# Editing a nanobody against a bacterial polymerase beta nucleotidyltransferase domain-containing protein

Target sequence: MTLLQRLDRERVERREALRLEVRQQLRDVLRRLNPASEVVIFGSVAEPFHFTETSDIDLALAAEPAGLSIYQLTGLLAEEMGRPVDVILLSECRFRDRILEEGELWTLPR

Starting nanobody, numbered sequentially along the chain: QVQLQESGGGLVQAGGSLRLSCAVSGSFSSLDSMGWYRQAPGKQREFVASILDGGATVYRDSVKGRFTISRDNAKNTVYLQMNSLKPEDTAVYYCNAYVRLEGSIVKGYEYWGQGTQVTVSS

Backbone model:
Amino acid sequence: MTLLQRLDRERVERREALRLEVRQQLRDVLRRLNPASEVVIFGSVAEPFHFTETSDIDLALAAEPAGLSIYQLTGLLAEEMGRPVDVILLSECRFRDRILEEGELWTLPR
Amino acid sequence: QVQLQESGGGLVQAGGSLRLSCAVSGSFSSLDSMGWYRQAPGKQREFVASILDGGATVYRDSVKGRFTISRDNAKNTVYLQMNSLKPEDTAVYYCNAYVRLEGSIVKGYEYWGQGTQVTVSS
Repeated sequence: MTLLQRLDRERVERREALRLEVRQQLRDVLRRLNPASEVVIFGSVAEPFHFTETSDIDLALAAEPAGLSIYQLTGLLAEEMGRPVDVILLSECRFRDRILEEGELWTLPR
Repeated sequence: QVQLQESGGGLVQAGGSLRLSCAVSGSFSSLDSMGWYRQAPGKQREFVASILDGGATVYRDSVKGRFTISRDNAKNTVYLQMNSLKPEDTAVYYCNAYVRLEGSIVKGYEYWGQGTQVTVSS
């Protein structure tokens, strides 16, 4: 096994381990905040083996979150997750179809 | 609606083999990637092996050469052949799949199985 093959394999493992950790954290935070019954995650957090230490978290909602503004939600998520979080409204986004096509749906318990 | 059912776990001596299966049932249009993760008591769930819809495979370093992931698209089933098992492989093994549901405009839904216990005795 070459050095390049070993470094690439270690990178893949680190990325997937981080992605799993971040997804678990994000799901727990979203369950506590309960901003909507459904959330679409997209970008590298939704793609196996591609989420890195410098990746942002991308979320989409169908409508304004319950009980707080989208700006308050974005700030709380960024603080809890320790990294930038982008939250968009699908109703206001011209890239809606692309996000839905590429995204992963999470259903949050009530 | 969509269910993932693991089977094939059990108790085995070190050096032995087991074959895990995970069948996906229910109403869905297609399966994307499928994979196996595991969780030992007191530890975080960790990646073991994945097979992408194009057939490419990815393995955790500690199982490479000992474990083989494969899928049967006609049966909507993913397999994990585990050879040369070690006590460190003891864990609950979970099947994971990304599923596109019929009529859904969203690409994927993540589903997990309930898990199957693998215990490797020394």

All structures and binding changes here are computed predictions, not measurements.

## 1. Y59E and V106L

Q: The starting binder has no reliable pose, so its contacts are unknown. What do Y59E in CDR2 and V106L in CDR3 do?

A: Together they are predicted to diminish binding. This variant cannot be placed reliably either, so contacts offer no explanation. The starting design remains the parent sequence, on which the next edits are made.

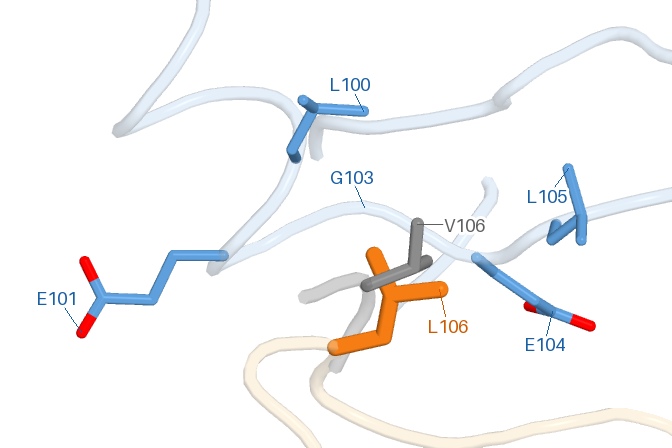
V106L near target Leu100, Glu104 and Leu105, with the old side chain gray, the new one orange and target residues blue. Each close-up shows one of several predicted models, with close polar atoms joined by dashes; the text goes by what most predictions agree on, which may be fewer bonds.

## 2. V58D and I105L

Q: Binder Val58 in CDR2 and Ile105 in CDR3 also have no known partners. How do V58D and I105L fare?

A: Predicted binding is diminished, and both edits are dropped. Without a dependable pose, the cause is unclear.

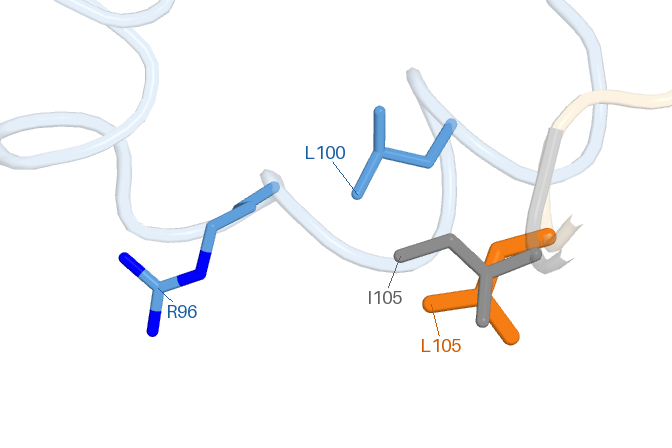
I105L near target Arg96 and Leu100.

## 3. Y98M and Y109H

Q: Y98M and Y109H replace two CDR3 tyrosines whose contacts are unknown. What follows?

A: The pair is predicted to boost binding greatly, and this variant becomes the parent sequence. A credible pose emerges, with binder Met98 against target Glu104 and binder His109 against target Leu105. Smaller side chains may let CDR3 settle along this target strand, though neither edit can be credited alone.

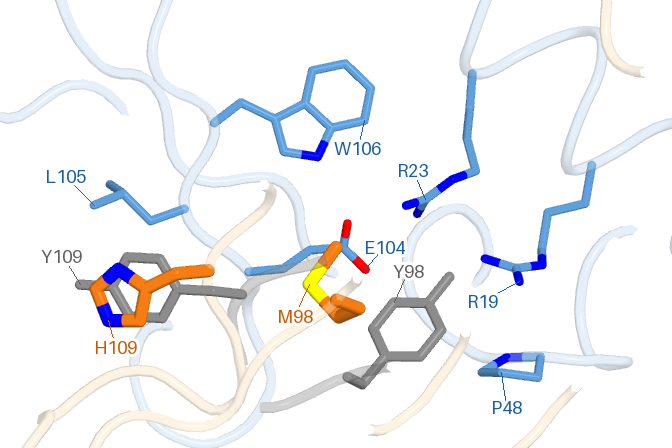
Y98M and Y109H with target Arg23, Glu104, Leu105 and Trp106.

## 4. K107D

Q: In CDR3, Lys107 forms a salt bridge with target Glu47, touches Glu102 and hydrogen-bonds to the Ala46 backbone. Its own backbone pairs with target Leu100 and Gly103. What does K107D do?

A: It is predicted to diminish binding sharply, so Lys107 stays. The variant has no reliable pose, probably because aspartate is repelled by the nearby target glutamates.

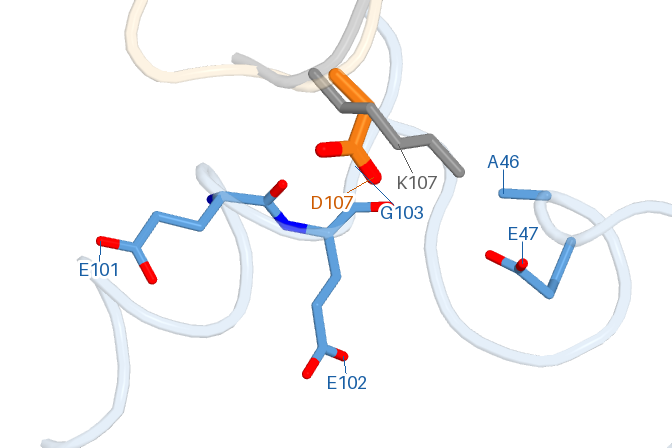
K107D laid onto the parent sequence's pose, near target Ala46, Glu47, Glu101 and Glu102.

## 5. K107T and E110I

Q: Glu110 in CDR3 forms salt bridges with target Arg23 and Arg27, pairs with the Leu105 backbone, touches Trp106 and lies near like-charged Glu104. What if E110I accompanies K107T, which removes the lysine beside target Glu47?

A: Modelled binding is greatly diminished, and neither edit is kept. The binder adopts another pose, where its Ile110 meets target Ser44 and His50 and its Thr107 has no lasting partner. Losing both charges probably removes the anchors of the earlier pose.

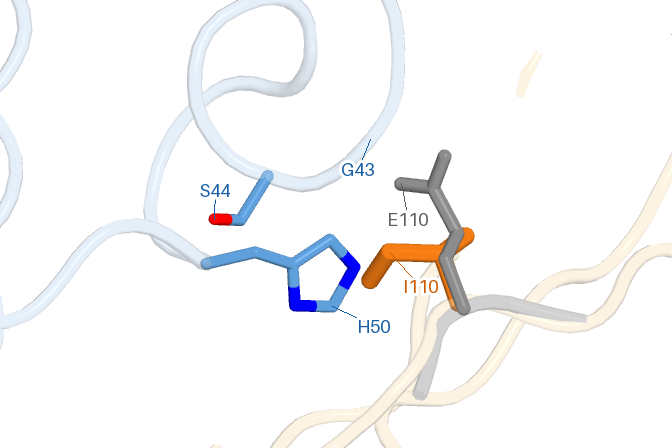
E110I near target Gly43, Ser44 and His50, with the old binder laid onto the new pose.

## 6. I105V and V106N

Q: In CDR3, Ile105 grazes target Leu100 and Glu101, while Val106 rests on target Leu100. What comes of I105V with V106N?

A: These edits are predicted to diminish binding substantially and are discarded. Binder Val105 keeps the glancing contacts. Binder Asn106 hydrogen-bonds to the target Leu100 backbone, while binder Lys107 loses its backbone bond there. Asparagine may be competing with that pairing, although its effect is not isolated.

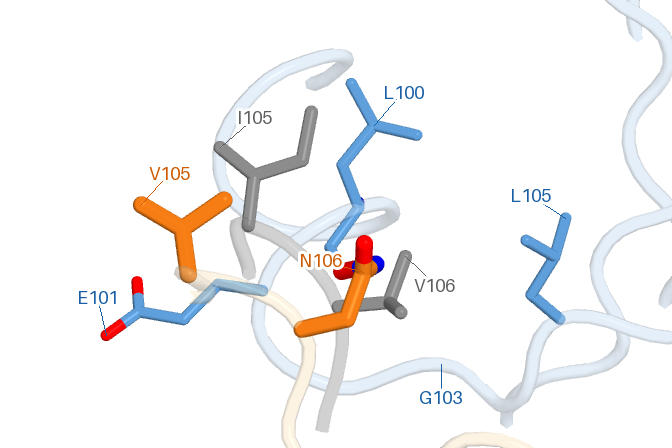
I105V and V106N beside target Leu100, Glu101, Gly103 and Leu105.

## 7. S33A

Q: Ser33 in CDR1 makes no consistent contact with the target. Does removing its hydroxyl with S33A matter?

A: The edit is predicted to boost binding and joins the parent sequence. Ala33 has no stable target partner either, so contacts do not explain the gain. An effect on the binder's own loop shape is possible.

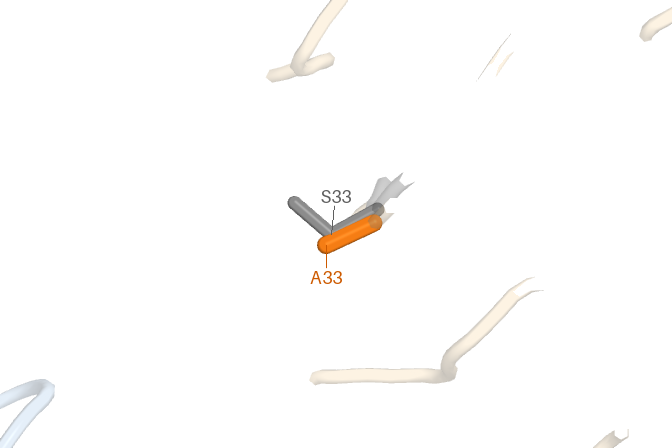
S33A, with no target residue close enough to be drawn.

## 8. G108R

Q: Gly108 in CDR3 makes backbone hydrogen bonds with target Gly103 and Leu105. What happens when G108R adds a long, positive side chain?

A: Predicted binding is about the same, and Gly108 stays. Arg108 keeps the Leu105 bond, packs against target Glu104 with a salt bridge, and hydrogen-bonds to the target backbone at Ala46 and Glu102. Binder Arg100 gains a salt bridge with target Glu101, and binder Val106 shifts from target Leu100 to Val40 and Leu105. However, binder Lys107 loses contact with target Glu102 and Gly103, so gains and losses may cancel.

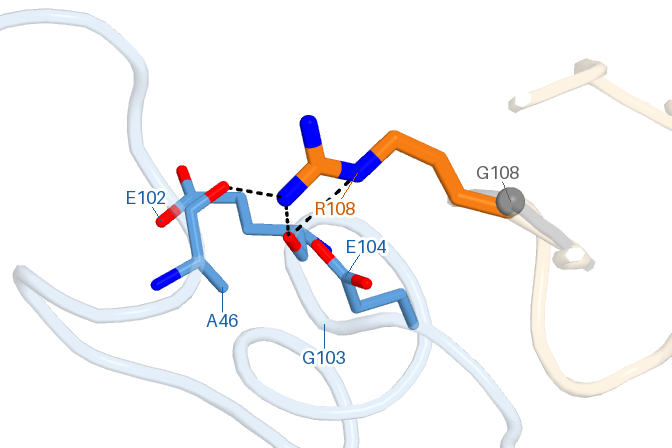
G108R with target Ala46, Glu102, Gly103 and Glu104.

## 9. E110R

Q: Binder Glu110 pairs with target Arg23 and Arg27 but also sits near target Glu104. How does reversing its charge with E110R play out?

A: The reversal is predicted to diminish binding severely and is not kept. No dependable pose remains. Attraction to the target arginines evidently outweighs any repulsion from Glu104.

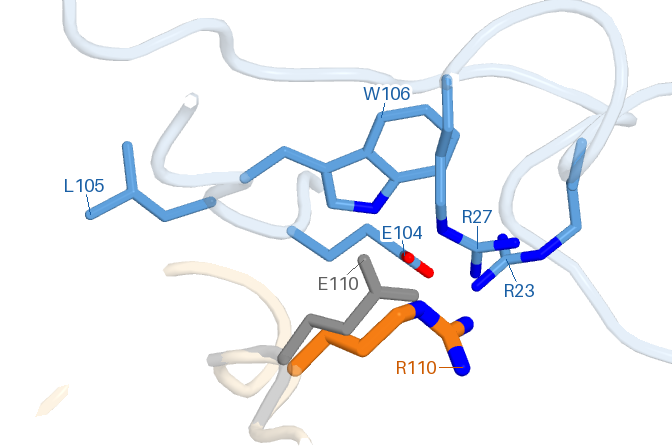
E110R laid onto the parent sequence's pose, near target Arg23, Arg27, Glu104 and Trp106.

## 10. M98H and V106Y

Q: In CDR3, Met98 lies against target Glu104, and Val106 against target Leu100. What do the rings introduced by M98H and V106Y do?

A: They are predicted to diminish binding, so the parent sequence stands. Binder His98 hydrogen-bonds to target Glu104, and binder Tyr106 touches target Val40, Leu100 and Leu105. Binder Gln44 and Val58 also reach target Asp28 and Leu20, respectively. These added contacts do not explain the loss; either ring might fit awkwardly.

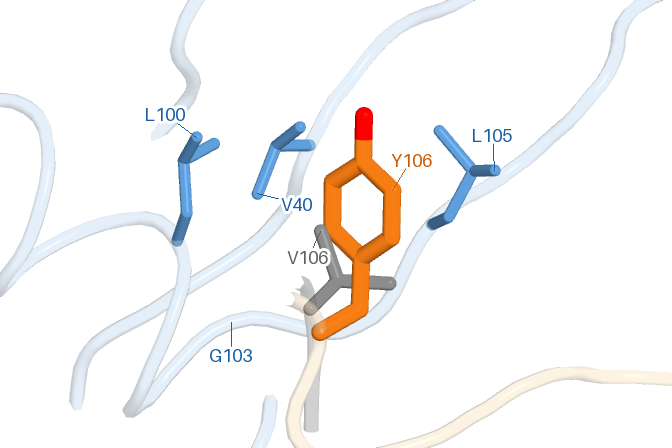
V106Y among target Val40, Leu100, Gly103 and Leu105.

## 11. M98Q

Q: M98Q puts an amide where binder Met98 meets target Glu104. What is the effect?

A: A boost in binding is predicted, and Gln98 enters the parent sequence. It keeps the packing against Glu104 and adds a hydrogen bond, a combination that may explain the gain, since histidine supplied only the bond. The loop also adjusts: binder Val106 moves from target Leu100 to Glu104 and Leu105, while binder Lys107 touches target Glu101 and loses its backbone bond to Gly103.

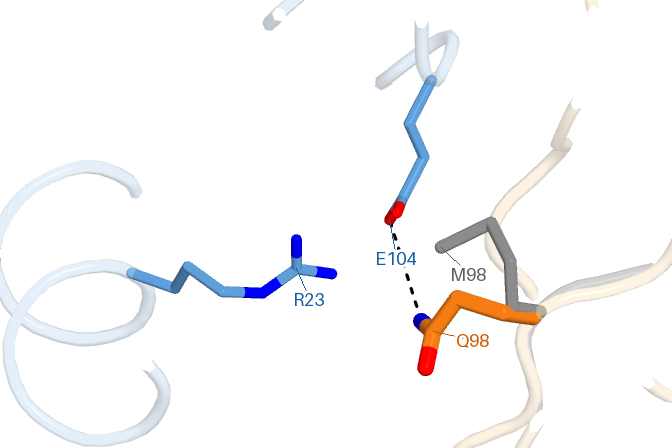
M98Q beside target Arg23 and Glu104.

## 12. I105Y

Q: Ile105 in CDR3 now rests against target Leu100. What does the bulkier I105Y change?

A: Binding is predicted to stay roughly level, and Ile105 is retained. Tyrosine touches the same leucine and finds no new partner, which suggests its extra bulk goes unused.

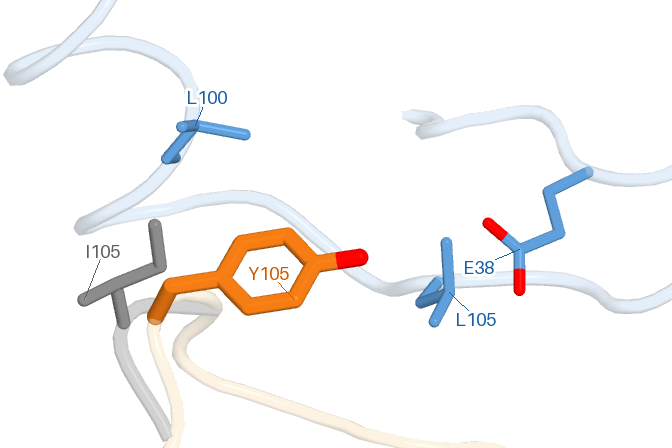
I105Y near target Glu38, Leu100 and Leu105.

## 13. K107S and E110Q

Q: Binder Lys107 now touches target Glu101 and Glu102 and pairs with the Leu100 backbone. Binder Glu110 holds target Arg23, Arg27 and the Leu105 backbone, and also hydrogen-bonds to Trp106. How do the uncharged replacements K107S and E110Q fare?

A: They are predicted to diminish binding steeply, and both are dropped. The variant cannot be placed with confidence. Polarity alone seems unable to replace charge at one or both sites.

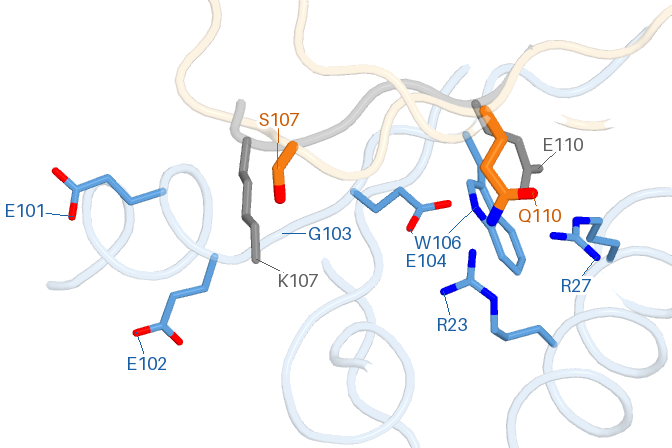
K107S and E110Q laid onto the parent sequence's pose, near target Arg23, Arg27, Glu101, Glu102 and Trp106.

## 14. I105P

Q: Binder Ile105 leans on target Leu100. What if I105P constrains the CDR3 backbone here?

A: Little change in binding is predicted, and the parent sequence is unchanged. Proline only brushes target Leu100 and Glu101. Together with the tyrosine variant, this suggests the side chain here contributes little.

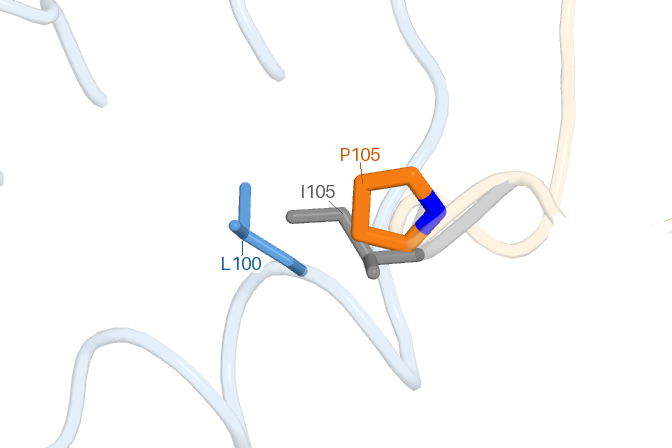
I105P beside target Leu100.

## 15. A56V and N96K

Q: Ala56 in CDR2 sits against target Phe49, and Asn96 in CDR3 just reaches target Arg27. What results from A56V with N96K?

A: Binding is strongly diminished in the prediction, so neither edit carries forward. Binder Val56 still meets Phe49, but binder Lys96 brings positive charge close to target Arg23 and Arg27. Repulsion is the likely cause, although the valine may contribute.

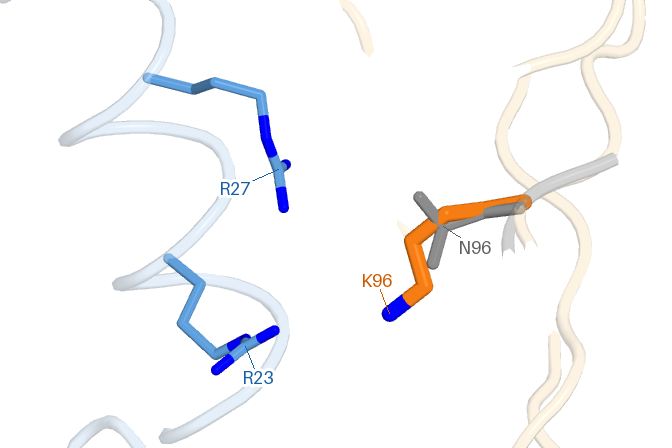
N96K near target Arg23 and Arg27.

## 16. L52S

Q: Leu52 in CDR2 lies against target Pro48 and Phe49. What does L52S, a small polar replacement, do?

A: Predicted binding is essentially unchanged, and Leu52 stays. Serine makes no lasting target contact, so the leucine's hydrophobic packing appears dispensable.

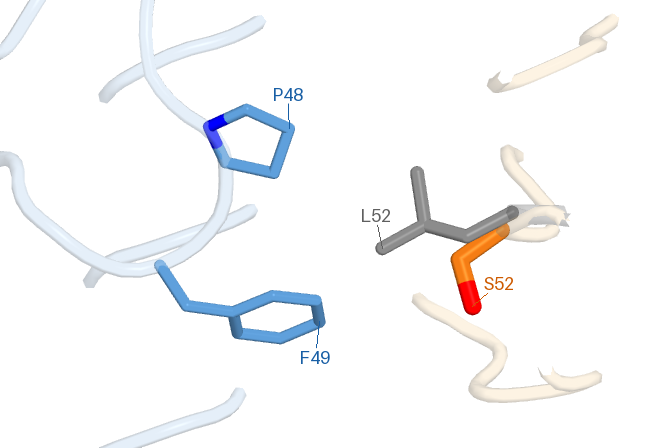
L52S beside target Pro48 and Phe49.

## What this target wants from a binder

The best design is variant 11, which carries S33A, Y98Q and Y109H relative to the start. Together these edits are predicted to boost binding greatly, with a confidently modelled interface.

Final sequence: QVQLQESGGGLVQAGGSLRLSCAVSGSFSSLDAMGWYRQAPGKQREFVASILDGGATVYRDSVKGRFTISRDNAKNTVYLQMNSLKPEDTAVYYCNAQVRLEGSIVKGHEYWGQGTQVTVSS

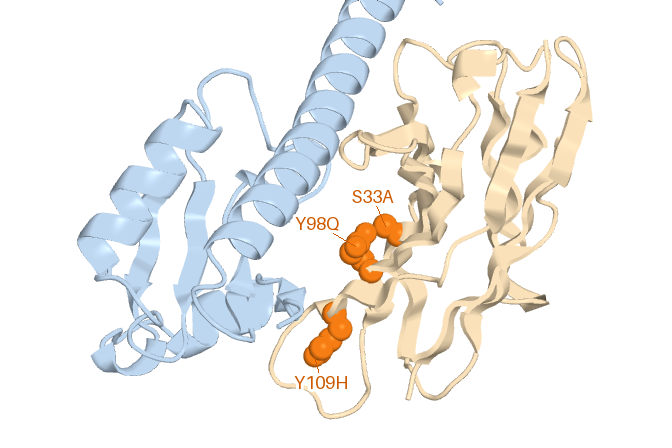
The final complex, with the target pale blue, the binder pale orange and side chains that differ from the start as orange spheres.

The predictions favor a CDR3 that runs along the target's Glu104–Trp106 strand, with binder residues 107, 108 and 110 making backbone bonds to target Leu100, Gly103 and Leu105. Two binder charges appear to anchor it: negative Glu110 facing target Arg23 and Arg27, and positive Lys107 beside target Glu101 and Glu102.

They also favor a flexible hydrogen-bond donor at binder position 98 for target Glu104, and alanine at 33. Binder His109, against target Leu105, belongs to a favorable pair of edits but is never tested alone. Framework residues Tyr37, Phe47 and Trp112 supply aromatic packing along the target helix from Ala17 to Arg27, though their importance is untested.

Binder positions 52, 105 and 108 tolerate the single edits tried, without predicted gain. Valine remains the safest choice at 106, where every replacement came within an unfavorable pair. Above all, the predictions argue against reversing either anchor charge, removing both, or placing positive charge beside target Arg23 and Arg27.